A tryptophan set within a Cys-Pro-Trp-Cys motif was the most distinctive residue of the site on the target, a YruB-family glutaredoxin-like protein from Bacillota. No experimental measurements were used, and all structures and binding effects were computational predictions.

Target sequence: MVKVYSMPDCPWCKKAKAYLNTKGIDYIDINVEKDIAGRKELLEISKEQNIPTININGNIIVGFDKDKIDEYLNL

Starting sequence of the 73-residue minibinder: QNKEEKKLKKIKKKIRKKMKKKGVPESIFANIVLNVLLTVKGSIDKITDEDINKYVDYYFEKIKEEPDQFSLL

Backbone model:
């Protein structure tokens, strides 16, 4: 399960999603601007309250950290 | 839904204006929007200029303190 917490007006969110798309990874895009439940989820999983935030099977990545994405997805 | 979208659009314009005045990079815009929304717990009507200034100032200072940490946001 891969979830991306993002907004449309977020350049690094777009880069993170583009990277996942390039690698053929399916993910759930959670729009934290409009999705109140998604905002609450983000608060529960991350102290930093920043986007992009990526949850890969319970491993939380804050920011577009390509090395950690590769590690948790075994890329 | 349309009413909340219009209110948010006006708030976003105000955030960008304050960011430009302070010199905060556009790349941080979405994170400021997120934190303003988190502060008012979903009540857009309660967003004040003080709320906006708080997060614009916060990210302005954090970028200076930890530039590498904010290079991925």
């Amino acid at each position: 399960m891969v979830k991306v917490y993002s907004m449309p007006d977020c350049p690094w969110c777009k880069k993170a999603k583009a990277y996942l798309n390039t690698k053929g990874i399916d993910y759930i895009d959670i729009n934290v601007e409009k999705d109140i439940a998604g905002r609450k989820e983000l608060l529960e999983i991350s102290k930093e309250q920043n986007i992009p935030t990526i949850n890969i099977n319970g491993n939380i990545i804050v920011g577009f950290d390509k090395d950690k994405i590769d590690e948790y997805l075994n890329l | 839904q349309n009413k909340e979208e219009k209110k948010l659009k006006k708030i976003k314009k105000k955030i960008r204006k304050k960011m430009k005045k302070k010199g905060v990079p556009e790349s941080i815009f979405a994170n400021i929007v997120l934190n303003v929304l988190l502060t008012v717990k979903g009540s857009i009507d309660k967003i004040t200029d003080e709320d906006i200034n708080k997060y614009v100032d916060y990210y302005f200072e954090k970028i200076k303190e930890e530039p590498d940490q904010f290079s991925l946001l």

In the starting model, the binder's second helix lay across the site, with Leu34 packed against target Met7, Val32, Arg39, Leu42, Asn50 and Ile51. The first helix reached target Asp9 and Glu33, and the C-terminal tail ran beside target Trp12 and Phe64. Each mutant was compared with the parent sequence, meaning the best design up to that point.

After binder Leu34 was changed to Val, predicted affinity fell below that of the parent sequence. The shorter side chain kept target Val32 and Ile51 but no longer reached Met7, Arg39, Leu42 or Asn50, and binder Asn35 lost its hydrogen bond to the target Gln49 backbone. Valine probably left the pocket underfilled.

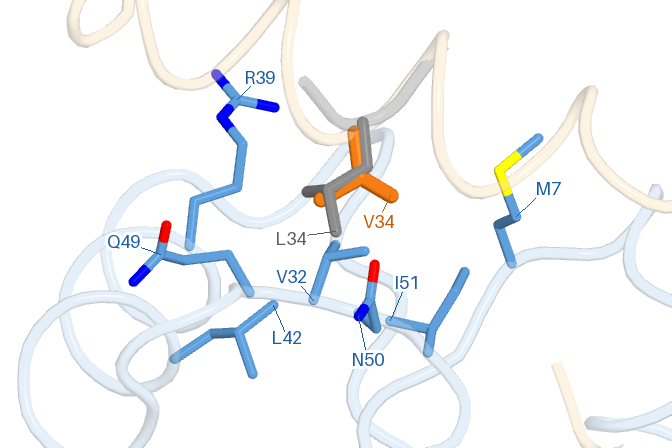
Binder Leu34 to Val near target Met7, Val32, Leu42 and Ile51, with the old side chain gray, the new one orange and target residues blue. Here and below, any dashes link polar atoms that lie close in one sampled model; the text counts only contacts that most of the models share.

Where Leu34 to Phe was made instead, modelled affinity also slipped. The ring touched target Val32, Leu42, Gln49 and Ile51 but gave up Met7, Arg39 and Asn50. With a smaller and a larger residue both disfavored, the pocket appeared to select for shape as well as hydrophobicity.

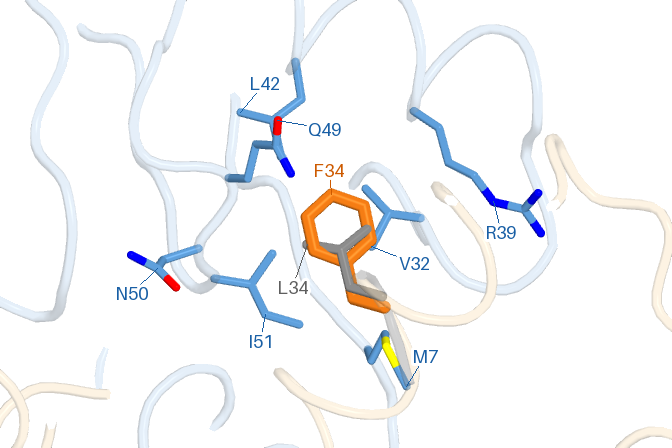
Binder Leu34 to Phe near target Met7, Val32, Leu42, Gln49 and Ile51.

Ser71 to Ala, in the binder's fourth helix, registered as neutral for predicted affinity. Serine had only grazed target Trp12, whereas alanine formed a backbone hydrogen bond to it. Binder Leu72 gained packing on Trp12 but lost it on target Gly63 and Phe64, so the changes may have offset each other.

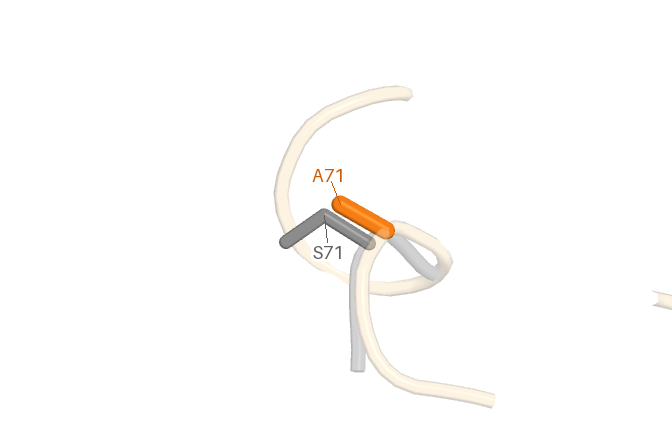
Binder Ser71 to Ala, with no target residue close enough to be drawn.

For Gln69 to Arg in the fourth helix, combined with Leu73 to Gly at the C terminus, binding was expected to fall. Arg69 formed a salt bridge with target Glu48, which glutamine had hardly reached. Gly73, however, lost leucine's packing on target Asn50 and backbone hydrogen bond to Trp12, and binder Leu72 lost its backbone pairing with target Phe64. A looser tail may have outweighed the salt bridge, although the substitutions were not separated.

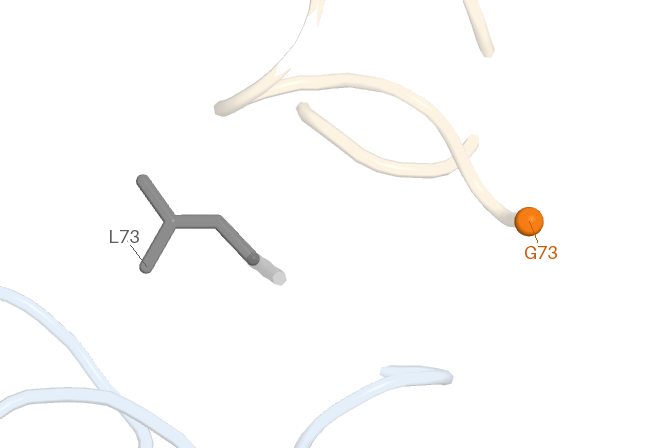
Binder Leu73 to Gly, with the old binder laid onto the new pose and no target residue close enough to be drawn.

When Leu37 to Trp was modelled in the second helix, the complex was destabilized. Leucine had rested on target Arg39, while the indole lay against Glu33 instead. Binder Leu34 also lost contact with target Met7, Leu42 and Asn50, suggesting that the bulky ring unseated its neighbor from the pocket.

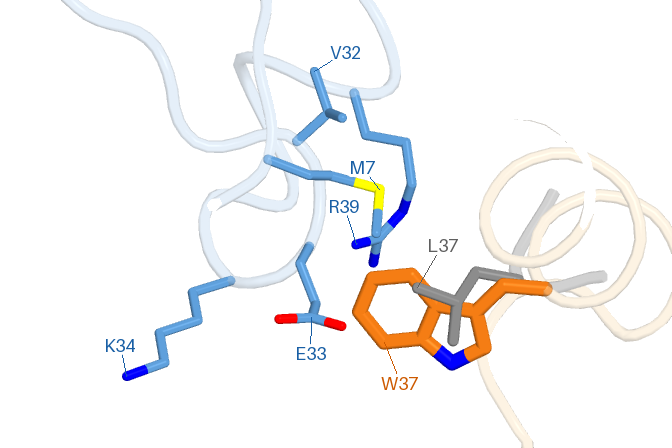
Binder Leu37 to Trp near target Met7, Val32, Glu33, Lys34 and Arg39.

In the Glu5 to Asn mutant, altered in the first helix, the predicted interaction was preserved. Glutamate had only brushed target Lys34, and asparagine made no lasting contact, so the charge apparently contributed little. The starting design remained the parent sequence.

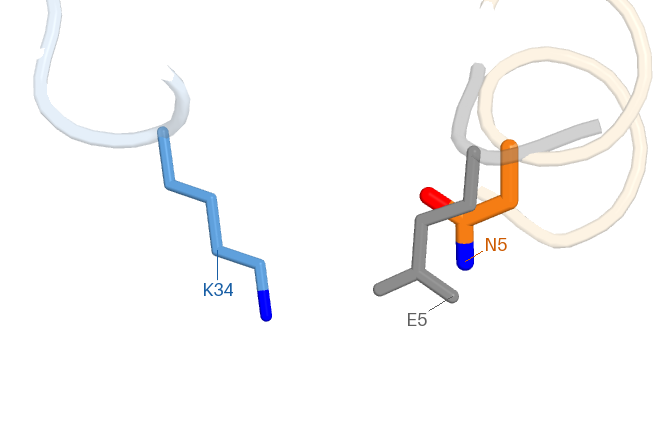
Binder Glu5 to Asn near target Lys34.

After Ser27 was changed to His in the second helix, the binder showed a gain in predicted affinity. Serine had grazed target Pro11, and histidine lightly touched both Pro11 and Trp12. Binder Ser71 gained a backbone hydrogen bond to Trp12, while Leu72 moved its packing onto that ring from target Gly63, Phe64 and Asp65. Better enclosure of the tryptophan may have helped, though a similar tail shift had brought no gain with Ala71. This mutant became the parent sequence.

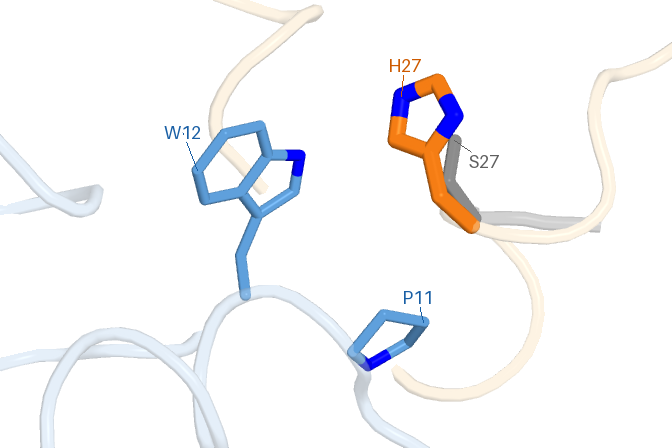
Binder Ser27 to His near target Pro11 and Trp12.

Where Leu72 to Asn was then made in the tail, predicted affinity climbed. Asparagine kept leucine's packing on target Trp12 and backbone pairing with Phe64, and added packing on Gly63 and Phe64 and a side-chain hydrogen bond to the Phe64 backbone. A small amide plausibly suited this stretch of accessible main chain. Asn72 was carried forward with His27, which now packed against Trp12.

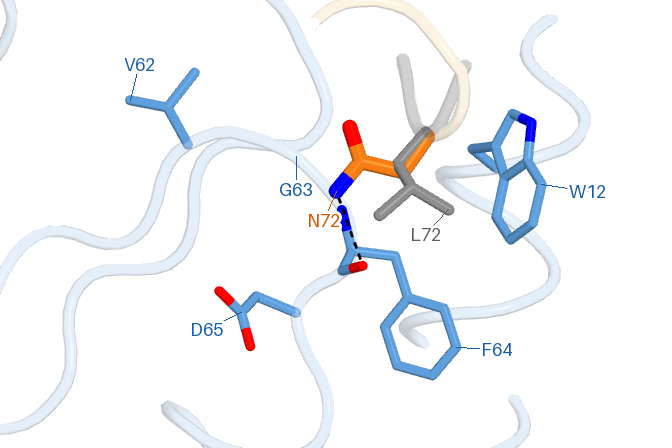
Binder Leu72 to Asn near target Trp12, Gly63, Phe64 and Asp65.

Lys12 to Arg in the first helix, together with His27 to Arg, registered as a loss in predicted affinity. Arg12 kept lysine's salt bridges with target Asp9 and Glu33, and binder Arg16 gained one with Asp9. Arg27 lay on target Pro11 rather than Trp12, and binder Leu34 lost target Asn50. Leaving the tryptophan may have been the cost, but neither substitution was tested alone.

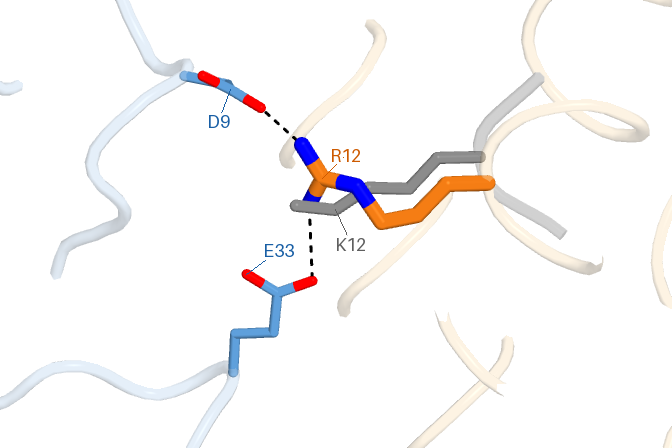
Binder Lys12 to Arg near target Asp9 and Glu33.

For Asn31 to Trp in the second helix, paired with Asn72 to Trp, the model expected binding to fall sharply. Trp31 still touched target Asn50 but lost the hydrogen bond to the Ile51 backbone. Trp72 gained a backbone hydrogen bond to target Trp12 but lost the bonds to Phe64. Binder His27 also left Trp12, and binder Tyr59 lost its hydrogen bond to Asn50. The large rings probably disrupted a close polar fit, though their separate effects were unresolved.

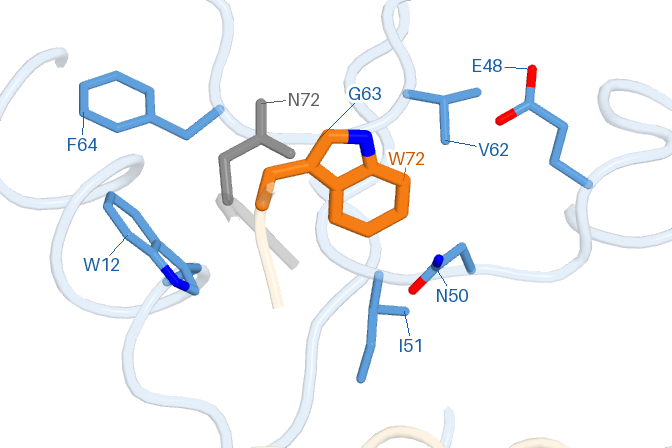
Binder Asn72 to Trp near target Trp12, Asn50, Gly63 and Phe64.

When Leu73 to Ile was modelled, the stability of the complex was essentially unaffected. Both isomers packed on target Asn50, so the terminal position seemed tolerant of altered branching, even though binder Leu34 lost its own contact with Asn50. The substitution was not retained.

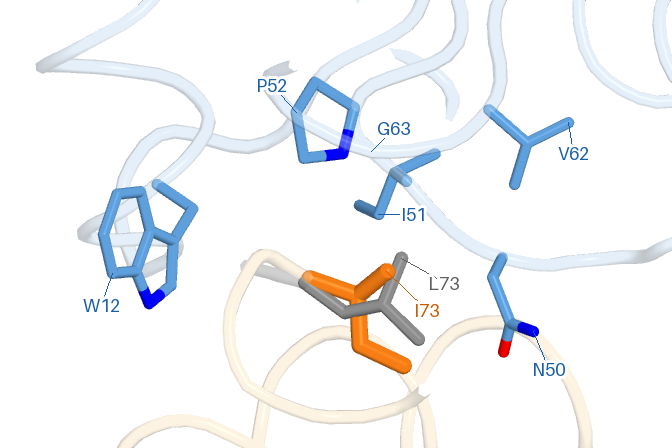
Binder Leu73 to Ile near target Trp12, Asn50, Pro52 and Gly63.

In the Leu73 to Phe mutant, the predicted interaction was weakened. The ring kept target Asn50 and additionally reached Gly63, but binder His27 no longer packed on target Trp12. Aromatic bulk at the terminus may have disturbed the arrangement around the tryptophan.

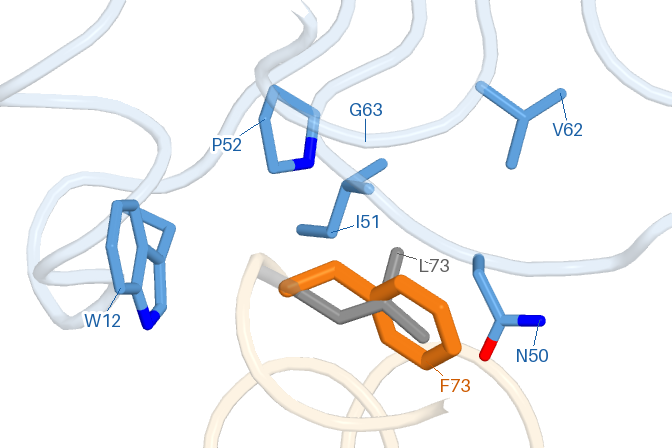
Binder Leu73 to Phe near target Trp12, Asn50, Pro52 and Gly63.

After Leu34 to Phe was introduced into the parent sequence carrying His27 and Asn72, predicted affinity dropped. The ring kept target Arg39 this time, but again exchanged Met7 and Asn50 for Gln49. The same result in both backgrounds supported a preference for the shape of leucine.

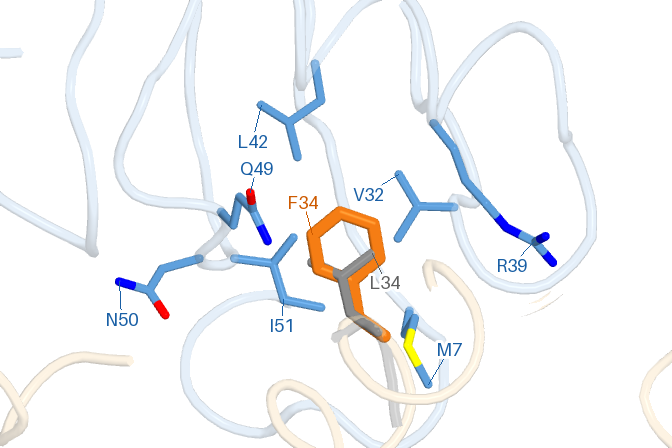
Binder Leu34 to Phe near target Met7, Arg39, Gln49, Asn50 and Ile51.

Where Leu38 to Ile in the second helix was combined with Gln69 to Lys, modelled affinity rose. Ile38 packed on target Arg39, Leu43 and Gln49, as leucine had. Gln69 had made no stable contact, whereas Lys69 formed a salt bridge with target Glu48. That charge pair was the more visible change, but a better fit of isoleucine could not be excluded, and Arg69 had made the same bridge in a weaker mutant with Gly73. Both substitutions entered the parent sequence.

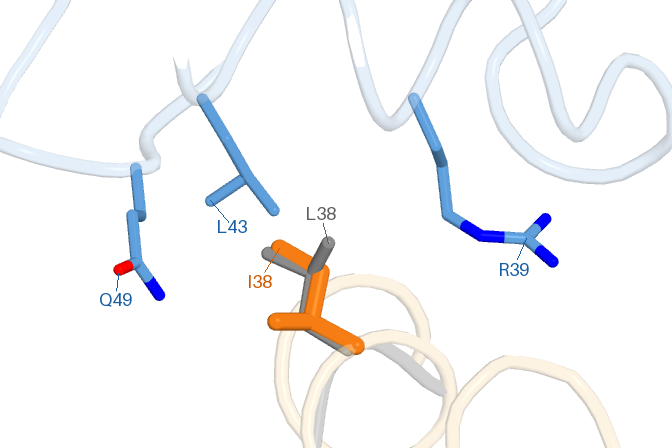
Binder Leu38 to Ile near target Arg39, Leu43 and Gln49.

Val33 to Ile in the second helix, together with Asn72 to Leu, registered as no appreciable change in predicted affinity. Ile33 packed on target Met7, like valine. Leu72 kept target Trp12 and the backbone pairing with Phe64 but lost Gly63 and the side-chain hydrogen bond. Either isoleucine compensated or Asn72 mattered less in this background, and the contacts did not settle which. Neither substitution was retained.

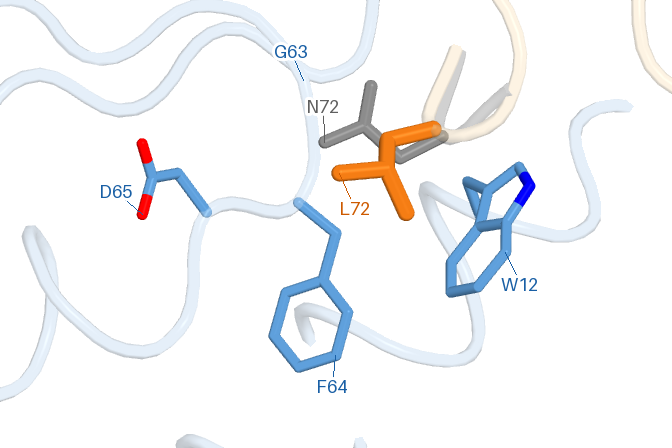
Binder Asn72 to Leu near target Trp12, Gly63, Phe64 and Asp65.

For Asn35 to Lys in the second helix, binding was predicted to decline. Asparagine had hydrogen-bonded to both the side chain and the backbone of target Gln49. Lysine bonded instead to the Glu48 backbone, without forming a salt bridge, and binder Leu34 lost target Leu42. The short amide, able to both donate and accept hydrogen bonds, appeared better matched to this loop.

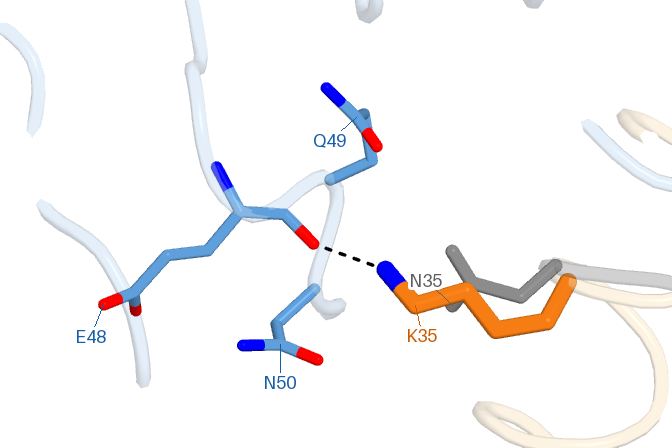
Binder Asn35 to Lys near target Glu48, Gln49 and Asn50.

When Asn53 to Asp was modelled in the third helix, the complex was about as stable as before. Neither residue made steady contact with the target. Binder Leu34 lost target Leu42 here too, so that loss alone was unlikely to explain the result with Lys35.

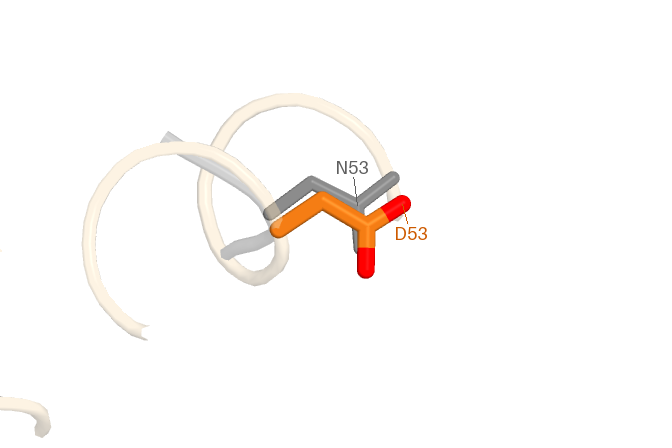
Binder Asn53 to Asp, with no target residue close enough to be drawn.

In the Phe60 to Tyr mutant, also in the third helix, the computed interaction was maintained. Neither ring engaged the target, and the loss of the contact between binder Leu34 and target Leu42 again carried no evident penalty. The parent sequence was unchanged.

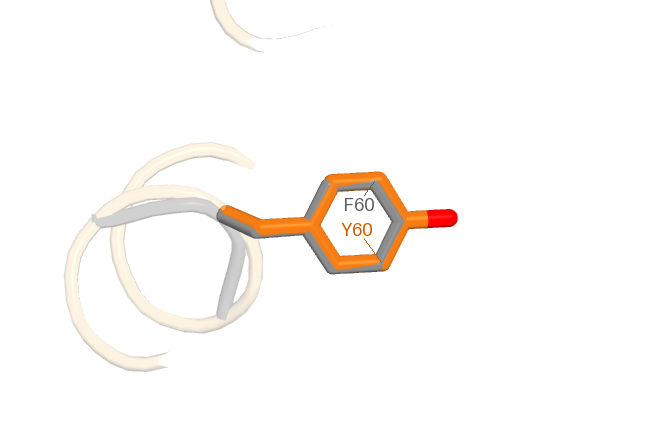
Binder Phe60 to Tyr, with no target residue close enough to be drawn.

The best design overall carried Ser27 to His, Leu38 to Ile, Gln69 to Lys and Leu72 to Asn. It was predicted to bind far better than the starting design, and its interface was modelled with confidence.

Final binder sequence: QNKEEKKLKKIKKKIRKKMKKKGVPEHIFANIVLNVLITVKGSIDKITDEDINKYVDYYFEKIKEEPDKFSNL

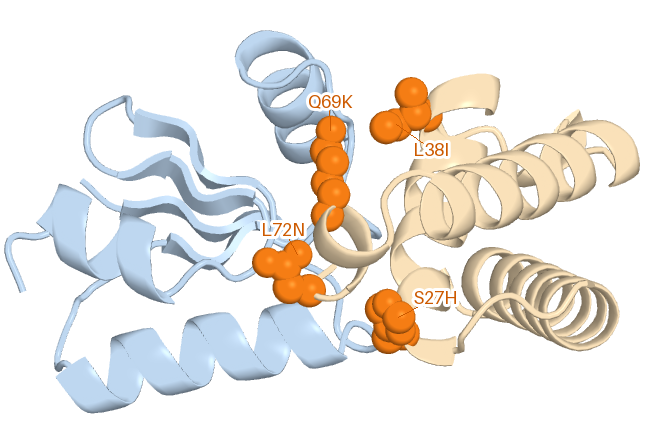
The whole final complex, with the target pale blue, the binder pale orange and the side chains that differ from the start as orange spheres.

The predictions favored a second helix anchored by leucine at binder position 34, in the pocket lined by target Met7, Val32, Leu42 and Ile51, with aliphatic residues at 33, 37 and 38 around it. Short amides suited the target's main chain: binder Asn35 at Gln49, Asn31 at Ile51 and, less strictly, Asn72 at Phe64, although Asn31 was never varied alone. Histidine at 27 was favored beside target Trp12, as was leucine or isoleucine at 73 against target Asn50. Binder Lys12 and Lys69 complemented target Asp9, Glu33 and Glu48, but their individual contributions were not isolated, and added salt bridges did not guarantee a predicted gain.

The models disfavored valine or phenylalanine at binder position 34, lysine at 35, and aromatic bulk at 37 or 73. They also disfavored the combinations of Arg69 with Gly73, Arg12 with Arg27 and, most strongly, Trp31 with Trp72. Overall, they favored a binder that filled the pocket with a well-fitting aliphatic side chain, kept its hydrogen bonds to the target's loops and stayed packed against the target's tryptophan.